Binder design review for ArsR

The target was the DNA-binding transcriptional repressor ArsR from Alphaproteobacteria.

Target sequence: MKPDDAILALGALAQEDRLAAFRLLMMEGGQGLPSGTIAERLDVAPTRMSFHLATLEKAGLLNTRREGRHIHYSVDYLRMRSLLGFLIEDCCGNNPAVCCFSVGVPNQETH

Starting minibinder sequence: SNPAEMSEEQLANYLLWVVFEVLVVLANGGNYSPEEVREVEREIDEIERAVERVEDEELRADARADARRVRALLRRMAERAAQ

This is the structural model for those sequences.
């Protein structure tokens, strides 16, 4: 992940309603949720929630899928794991083994 | 939330979220209080018990690895605070 991509993602998460929405969607999994359901569960005005979800999507953290008449938002888990890999590299230098762990990547290459 | 009621996918995703939360604190040079550490460890203990019921071996192994990552990050945070 490029540094600018990580900055954009972290900036998108640096607001309490956006962080709460992202956490909710992390728990929901691949099916995701429509904007109205997210707004209702978090007690956030629907217009504000739609703006927050668009911010998260623009940062590459959410995907959208049309489900009938509704648009479902779901977390981009590959992007999330890539962000975690970037943060761990900065925290522990360029040697993840020094931190006594590695972050799992969904498409982990075997060679 | 109740880990015993979570699906296998929910457990894995929650662990990934916890890894993220702890890592952000560590990366910003922050620390958890002793109470916050105990709270996170209690959550991880509960999730690890729920993970033992997961039938998919690969998913179970991945969840165990994420739980170990949380504990390793907490240790790194404590070591930094002691310097």
């Amino acid at each position: 992940m490029k540094p600018d991509d990580a900055i954009l993602a972290l900036g998108a998460l640096a607001q309490e309603d956006r962080l709460a929405a992202f956490r909710l969607l992390m728990m929901e999994g691949g099916q995701g949720l429509p904007s109205g359901t997210i707004a209702e569960r978090l007690d956030v005005a629907p217009t504000r929630m739609s703006f927050h979800l668009a911010t998260l999507e623009k940062a590459g953290l959410l995907n959208t899928r049309r489900e009938g008449r509704h648009i479902h938002y779901s977390v981009d888990y590959l992007r999330m794991r890539s962000l975690l890999g970037f943060l761990i590299e900065d925290c522990c230098g360029n040697n993840p083994a020094v931190c006594c762990f590695s972050v799992g990547v969904p498409n982990q290459e075997t060679h | 939330s109740n880990p015993a009621e979570m699906s296998e996918e929910q457990l894995a995703n929650y662990l990934l979220w916890v890894v993220f939360e702890v890592l952000v604190v560590l990366a910003n040079g922050g620390n958890y209080s002793p109470e916050e550490v105990r709270e996170v460890e209690r959550e991880i203990d509960e999730i690890e018990r729920a993970v033992e019921r997961v039938e998919d071996e690969e998913l179970r192994a991945d969840a165990r690895a994420d739980a170990r990552r949380v504990r390793a990050l907490l240790r790194r945070m404590a070591e930094r605070a002691a310097q």

All structures and binding effects described here were predicted computationally, not measured.

1. The first design made p.Leu16Phe and p.Leu23Met in helix 1 of the starting binder. Leu16 had rested against target Met26, Met80, Arg81 and Leu84, and Leu23 against target Leu84, Leu87 and Ile88. Were the binder to take on both, the predicted result would be a large loss of binding. No reliable binding position emerged, perhaps because this mostly nonpolar surface suited leucine's shape better. The start remained the parent sequence, the best so far and the basis for the next design.

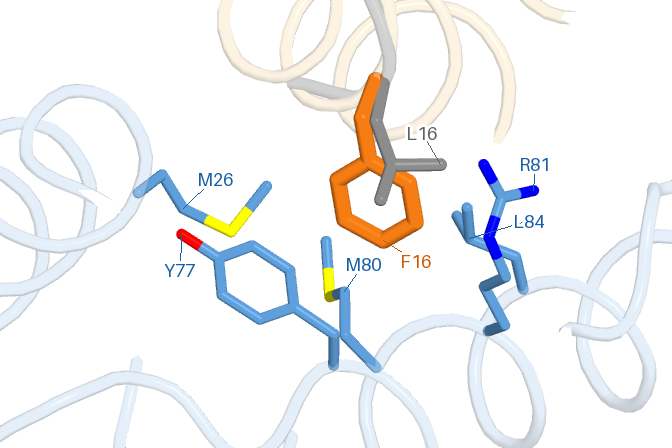
The p.Leu16Phe change overlaid on the parent pose, with the old side chain gray, the new one orange, and target Met26, Tyr77, Met80, Arg81 and Leu84 blue. Throughout, dashed lines are the polar contacts of just the one model drawn; the discussion ignores those that don't recur across predictions.

2. Next, p.Leu16Ala was paired with p.Trp17Asn. Beside Leu16, the binder's Trp17 had covered target Leu19, Phe22, Arg23 and Met26. The pair sharply lowered predicted affinity. The binder could not be placed with confidence, probably because the smaller side chains buried much less hydrophobic surface.

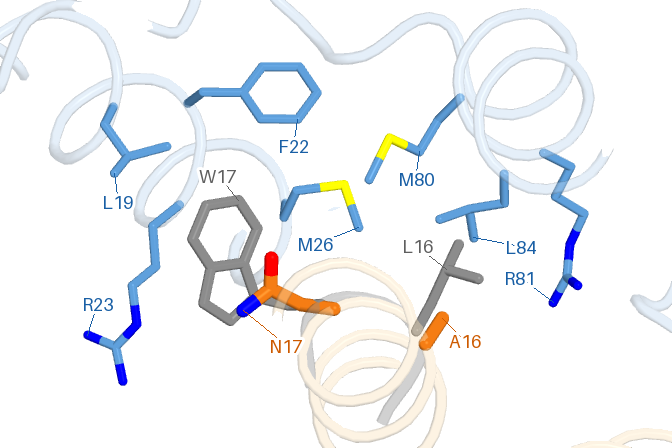
Changes p.Leu16Ala and p.Trp17Asn on the parent pose, with target Leu19, Phe22, Met26 and Met80.

3. This design combined p.Gln10Glu in helix 1 with p.Asp66Gly in helix 3. Gln10 had grazed target Met27, while Asp66 had formed a salt bridge with target Arg81. Introducing both was predicted to weaken binding greatly. The pose became uncertain. Glycine removed a charge partner and may have loosened the helix, though the changes' effects could not be separated.

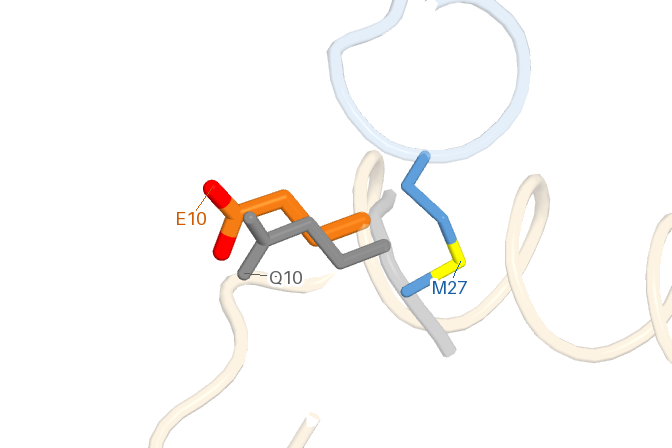
The p.Gln10Glu change on the parent pose, beside target Met27.

4. The change p.Tyr14Glu replaced a helix 1 ring that had leaned on target Met27. Were the binder to adopt it, predicted binding would be about the same. The pose shifted and Glu14 only brushed that methionine, suggesting that the ring's contact contributed little. The parent sequence was kept.

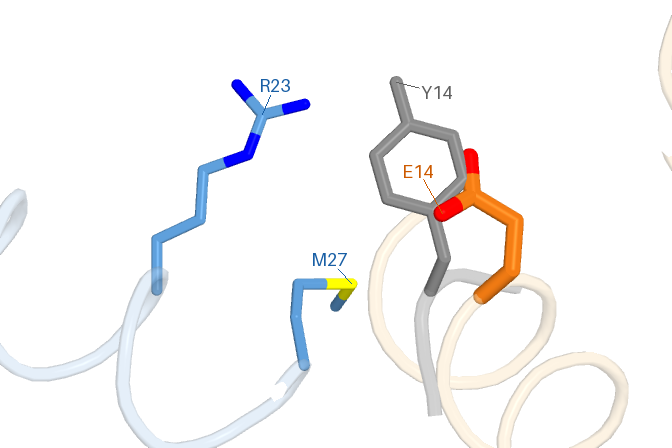
The p.Tyr14Glu change with target Arg23 and Met27.

5. In helix 3, p.Arg69Tyr replaced an arginine that had touched target Val103 and sat near the like charge of target Arg81. Its modelled effect was to lower affinity. No dependable pose remained. Removing the repulsion was evidently not enough, and a rigid ring may have fitted poorly here.

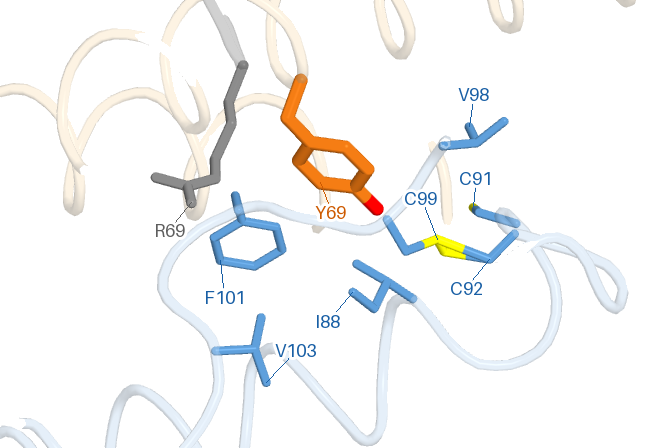
The p.Arg69Tyr change among target Ile88, Cys91, Phe101 and Val103.

6. The single change p.Asp66Ile replaced the binder's salt-bridge partner for target Arg81. Introducing it was expected to reduce binding severely. The complex was poorly defined, as it had been with glycine here. Both results pointed to a need for negative charge opposite that arginine.

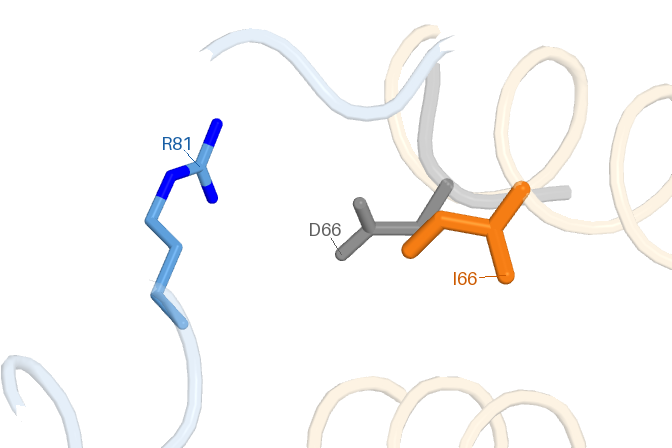
The p.Asp66Ile change with target Arg81.

7. The change p.Leu73Ile altered a helix 3 residue that had made no consistent target contact. Were the binder to carry it, the computed result would be weaker binding. The binder's placement was unreliable, and the contacts did not explain the loss. Isoleucine's branching near the backbone may have disturbed the helix.

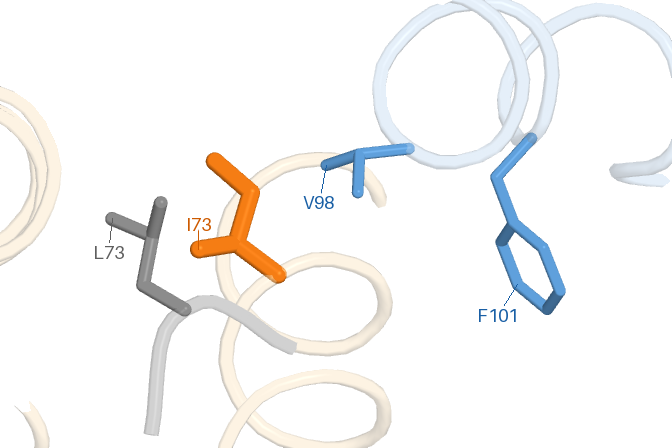
The p.Leu73Ile change near target Val98 and Phe101.

8. This design joined p.Glu9Asp with p.Arg69Asn. Glu9, early in helix 1, had hydrogen-bonded to the backbone of target Gly30, and Arg69 had lain by target Arg81 and Val103. Together they raised predicted affinity, and the design became the parent sequence. In a shifted pose, Asp9 kept the hydrogen bond and Asn69 met target Ile88. Binder Phe20, Leu59 and Asp62 gained contacts with target Leu19, Tyr77 and Arg81, respectively, while binder Asn13 left Tyr77. Relieving repulsion without adding a ring may have helped, but neither change was tested alone.

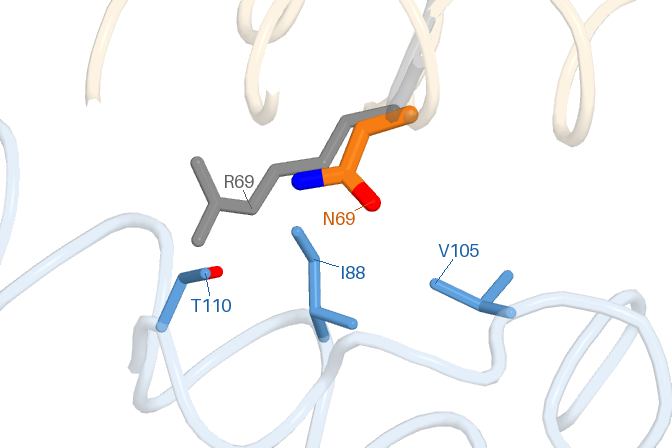
The p.Arg69Asn change, with the old binder overlaid on the new pose, near target Ile88, Val105 and Thr110.

9. Changes p.Phe20Trp and p.Leu26Val came together in helix 1. Phe20 had nestled among target Leu13, Leu19, Met80 and Leu84, and Leu26 had touched target Cys100. Introducing them was predicted to cut binding sharply. No convincing pose was found. Tryptophan may have overfilled the hydrophobic pocket, although valine could also have contributed.

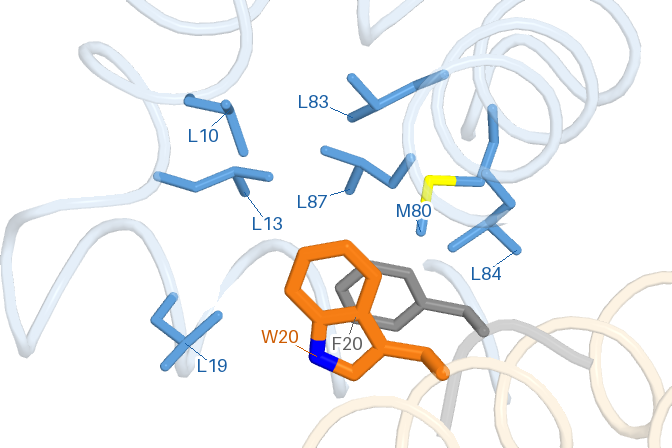
The p.Phe20Trp change among target Leu13, Leu19, Met80 and Leu84.

10. The change p.Asp9Leu replaced the binder's hydrogen-bond partner for target Gly30. Were the binder to accept it, modelled binding would fall. Leu9 lay against target Gly29 instead, and this nonpolar contact apparently could not replace the bond that both glutamate and aspartate had made to the loop.

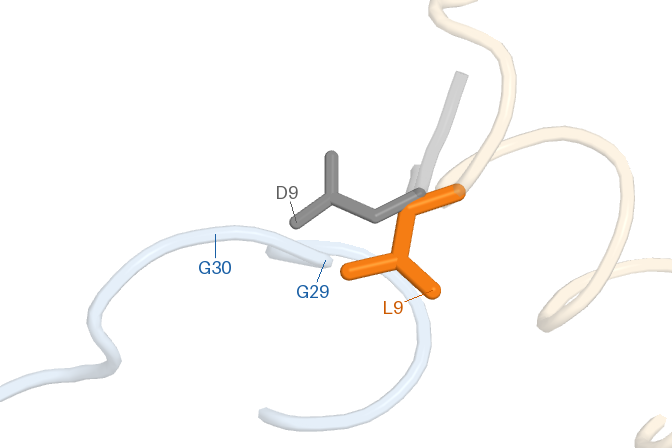
The p.Asp9Leu change beside target Gly29 and Gly30.

11. Next came p.Asn13Phe with p.Trp17Arg. Asn13 had touched target Met26 and hydrogen-bonded to its backbone, while Trp17 had spanned target Leu19, Phe22, Arg23, Met26 and Met27. The combination lowered computed affinity. The pose moved, with Phe13 meeting target Gly29, Val75 and Tyr77, and Arg17 retaining only the two methionines. Binder Phe20 and Glu21 gained contacts, but Leu59 lost target Tyr77. The missing hydrogen bond and tryptophan ring probably outweighed the gains.

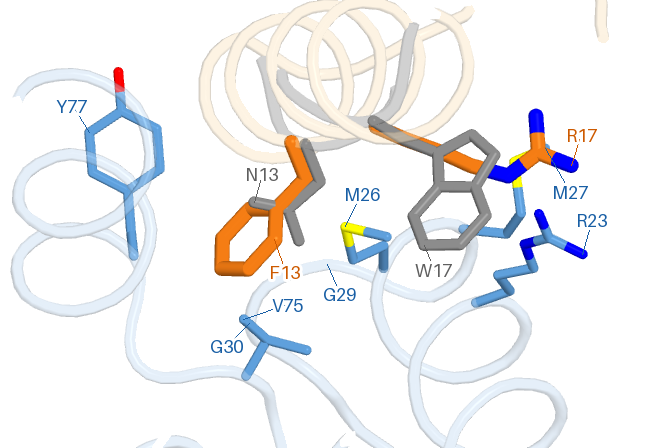
Changes p.Asn13Phe and p.Trp17Arg with target Arg23, Met26, Met27 and Tyr77.

12. The change p.Val19Met lengthened a helix 1 side chain that had contacted target Leu84. Introducing it was predicted to strengthen binding greatly, and this design became the parent sequence. Met19 kept the same partner, while binder Leu23 gained contact with target Leu84 and binder Asp66 with target Arg81. Flexible, helix-friendly methionine plausibly let both helices settle more closely onto the target.

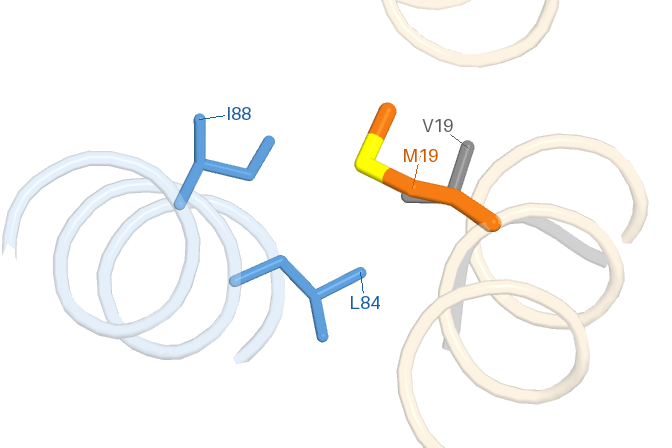
The p.Val19Met change with target Leu84 and Ile88.

13. This design carried p.Asn13Ala and p.Trp17Ala. Asn13 had bonded to the backbone of target Met26, and Trp17 had covered target Leu19, Arg23, Met26 and Met27. Were the binder to take on both, a large loss of binding would be expected. Its position was unresolved, probably because methyl groups could supply neither the hydrogen bond nor the broad aromatic surface.

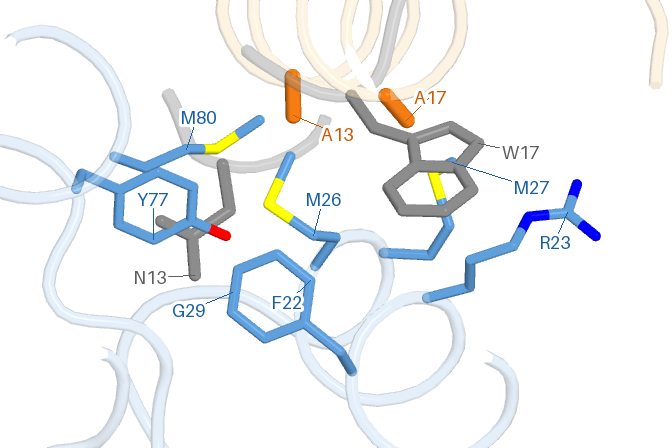
Changes p.Asn13Ala and p.Trp17Ala with target Phe22, Arg23, Met26 and Met27.

14. In helix 3, p.Asp62Arg accompanied p.Ala72Met. Asp62 had held target Arg81 through a salt bridge and a backbone hydrogen bond, while Ala72 had just reached target Phe101. The pair lowered predicted affinity steeply. Arg62 touched target Arg81 and Pro106, and Met72 reached target Val98 and Cys99, but binder Leu23, Leu59 and Asp66 lost contacts. Repulsion between the neighboring arginines was a likely cause, though it was not isolated.

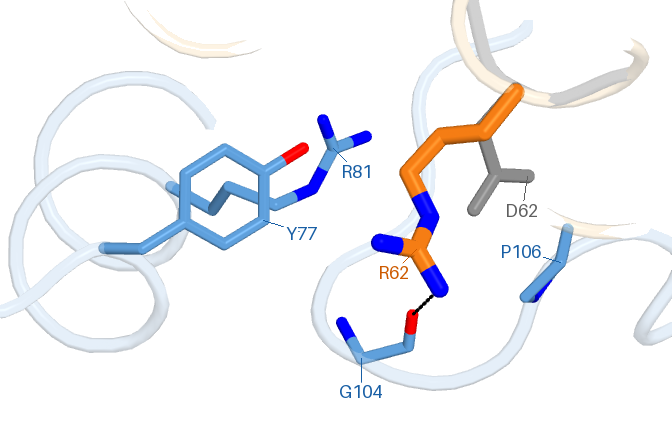
The p.Asp62Arg change, with the old binder overlaid on the new pose, near target Tyr77, Arg81 and Pro106.

15. Changes p.Tyr14Phe and p.Phe20Ile altered two binder aromatics. Tyr14 had met target Met27, and Phe20 had sat among target Leu19, Met80 and Leu84. Introducing both was computed to weaken binding greatly. No trustworthy pose resulted. Because position 14 had earlier tolerated glutamate, losing the ring at 20 seemed the likelier cause.

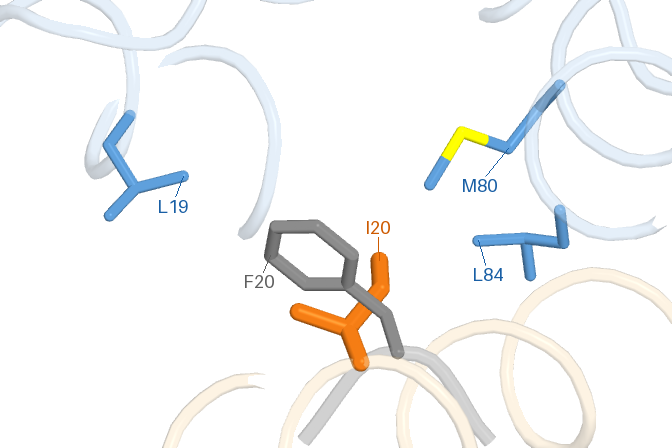
The p.Phe20Ile change on the parent pose, with target Leu19, Met80 and Leu84.

16. The change p.Arg80Glu reversed a charge near the end of helix 3, where the binder's arginine had lacked a lasting target contact. Were the binder to adopt it, expected binding would hardly change. Glu80 reached target Phe101, and binder Phe20 and Leu23 added target Leu13 and Leu87, respectively, but binder Gln10 lost its hydrogen bond to the backbone of target Glu28. These effects may have cancelled out, and the change was not carried forward.

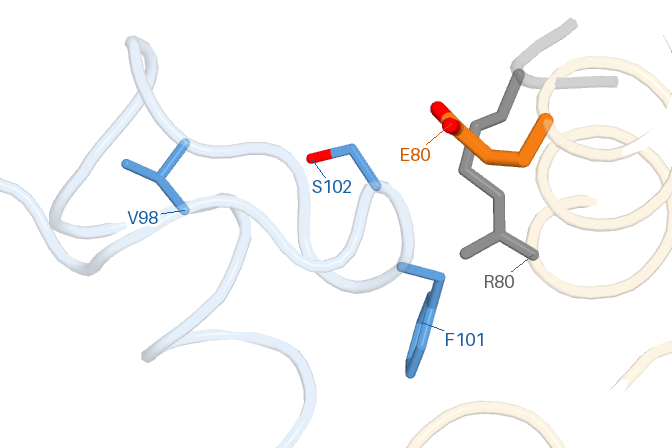
The p.Arg80Glu change near target Val98, Phe101 and Ser102.

17. This design paired p.Asn13Gly with p.Leu16Ala. Asn13 had hydrogen-bonded to target Met26, and Leu16 had fitted among target Tyr77, Met80, Arg81 and Leu84. Their modelled effect was a steep drop in affinity. As in the earlier design containing Ala16, no clear pose emerged. Lost packing and a more flexible helix were both plausible reasons.

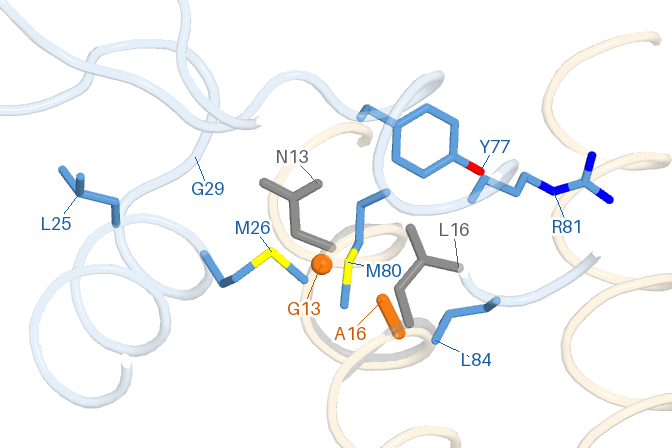
Changes p.Asn13Gly and p.Leu16Ala on the parent pose, with target Met26, Tyr77, Met80 and Leu84.

18. Changes p.Leu23Lys and p.Leu73Arg replaced two binder leucines. Leu23 had contacted target Leu84 and Ile88, and Leu73 in this parent had touched target Phe101. Introducing them was predicted to reduce binding severely. The binder had no well-defined placement, consistent with the cost of burying charges against nonpolar side chains.

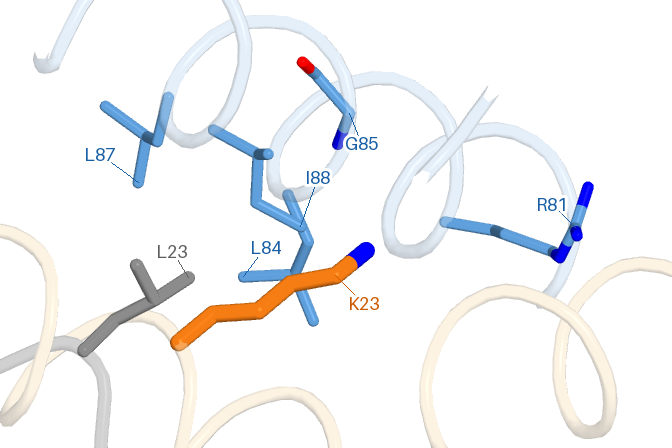
The p.Leu23Lys change on the parent pose, with target Leu84, Leu87 and Ile88.

19. This design combined p.Trp17Phe with p.Leu23Met. Trp17 had lain across target Leu19, Arg23, Met26 and Met27, and Leu23 against target Leu84 and Ile88. Were the binder to carry both, predicted binding would be far weaker. The pose was uncertain even though both positions stayed hydrophobic, suggesting that size and shape mattered at one or both.

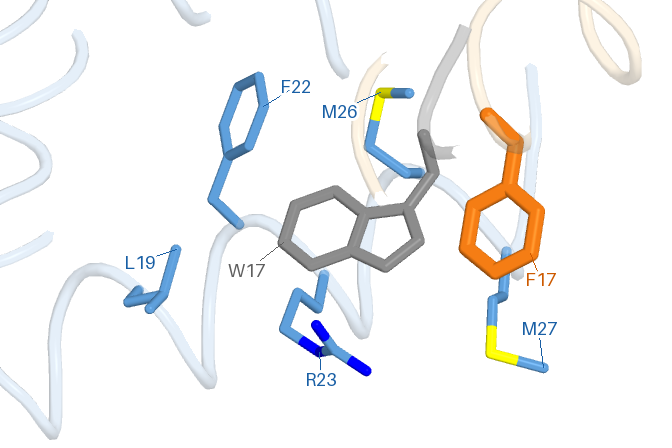
The p.Trp17Phe change with target Leu19, Phe22, Arg23, Met26 and Met27.

The best overall was design 12, which carried p.Glu9Asp, p.Val19Met and p.Arg69Asn. Its interface was modelled with confidence, and its predicted binding was far better than that of the start.

Final sequence: SNPAEMSEDQLANYLLWVMFEVLVVLANGGNYSPEEVREVEREIDEIERAVERVEDEELRADARADARNVRALLRRMAERAAQ

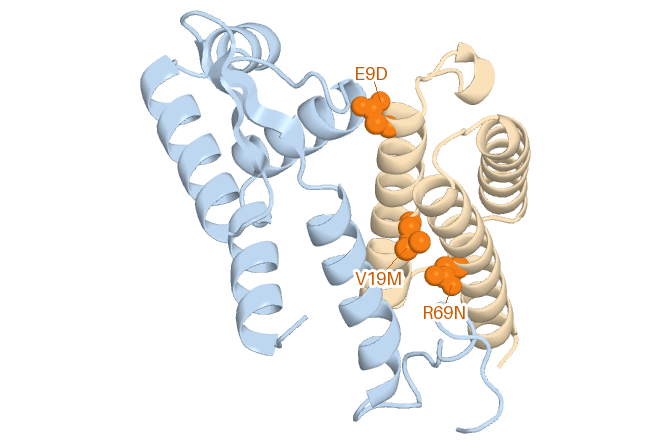
The final complex, with the target pale blue, the binder pale orange, and side chains that differ from the start as orange spheres.

The predictions favored a hydrophobic face on binder helix 1. Leu16, Met19, Phe20 and Leu23 gathered around target Leu84, while Trp17 covered target Leu19, Arg23, Met26 and Met27. Methionine in place of valine at 19 was the only gain traced to a single change. The other four positions were altered only in paired changes, but each such design fared worse, which argued for keeping both leucines and both rings.

Around that face, the predictions favored hydrogen bonds from binder Asp9, Gln10 and Asn13 to the target backbone at Gly30, Glu28 and Met26. On helix 3 they favored acidic Asp62 and Asp66 facing target Arg81, leucines at 59 and 73 against target Tyr77 and Phe101, and possibly a small neutral residue at 69. Binder positions 14 and 80 tolerated glutamate. The predictions argued against shrinking or charging the hydrophobic face, adding larger rings at 16 or 20, trading hydrogen bonds for nonpolar contacts, and placing positive charge beside target Arg81.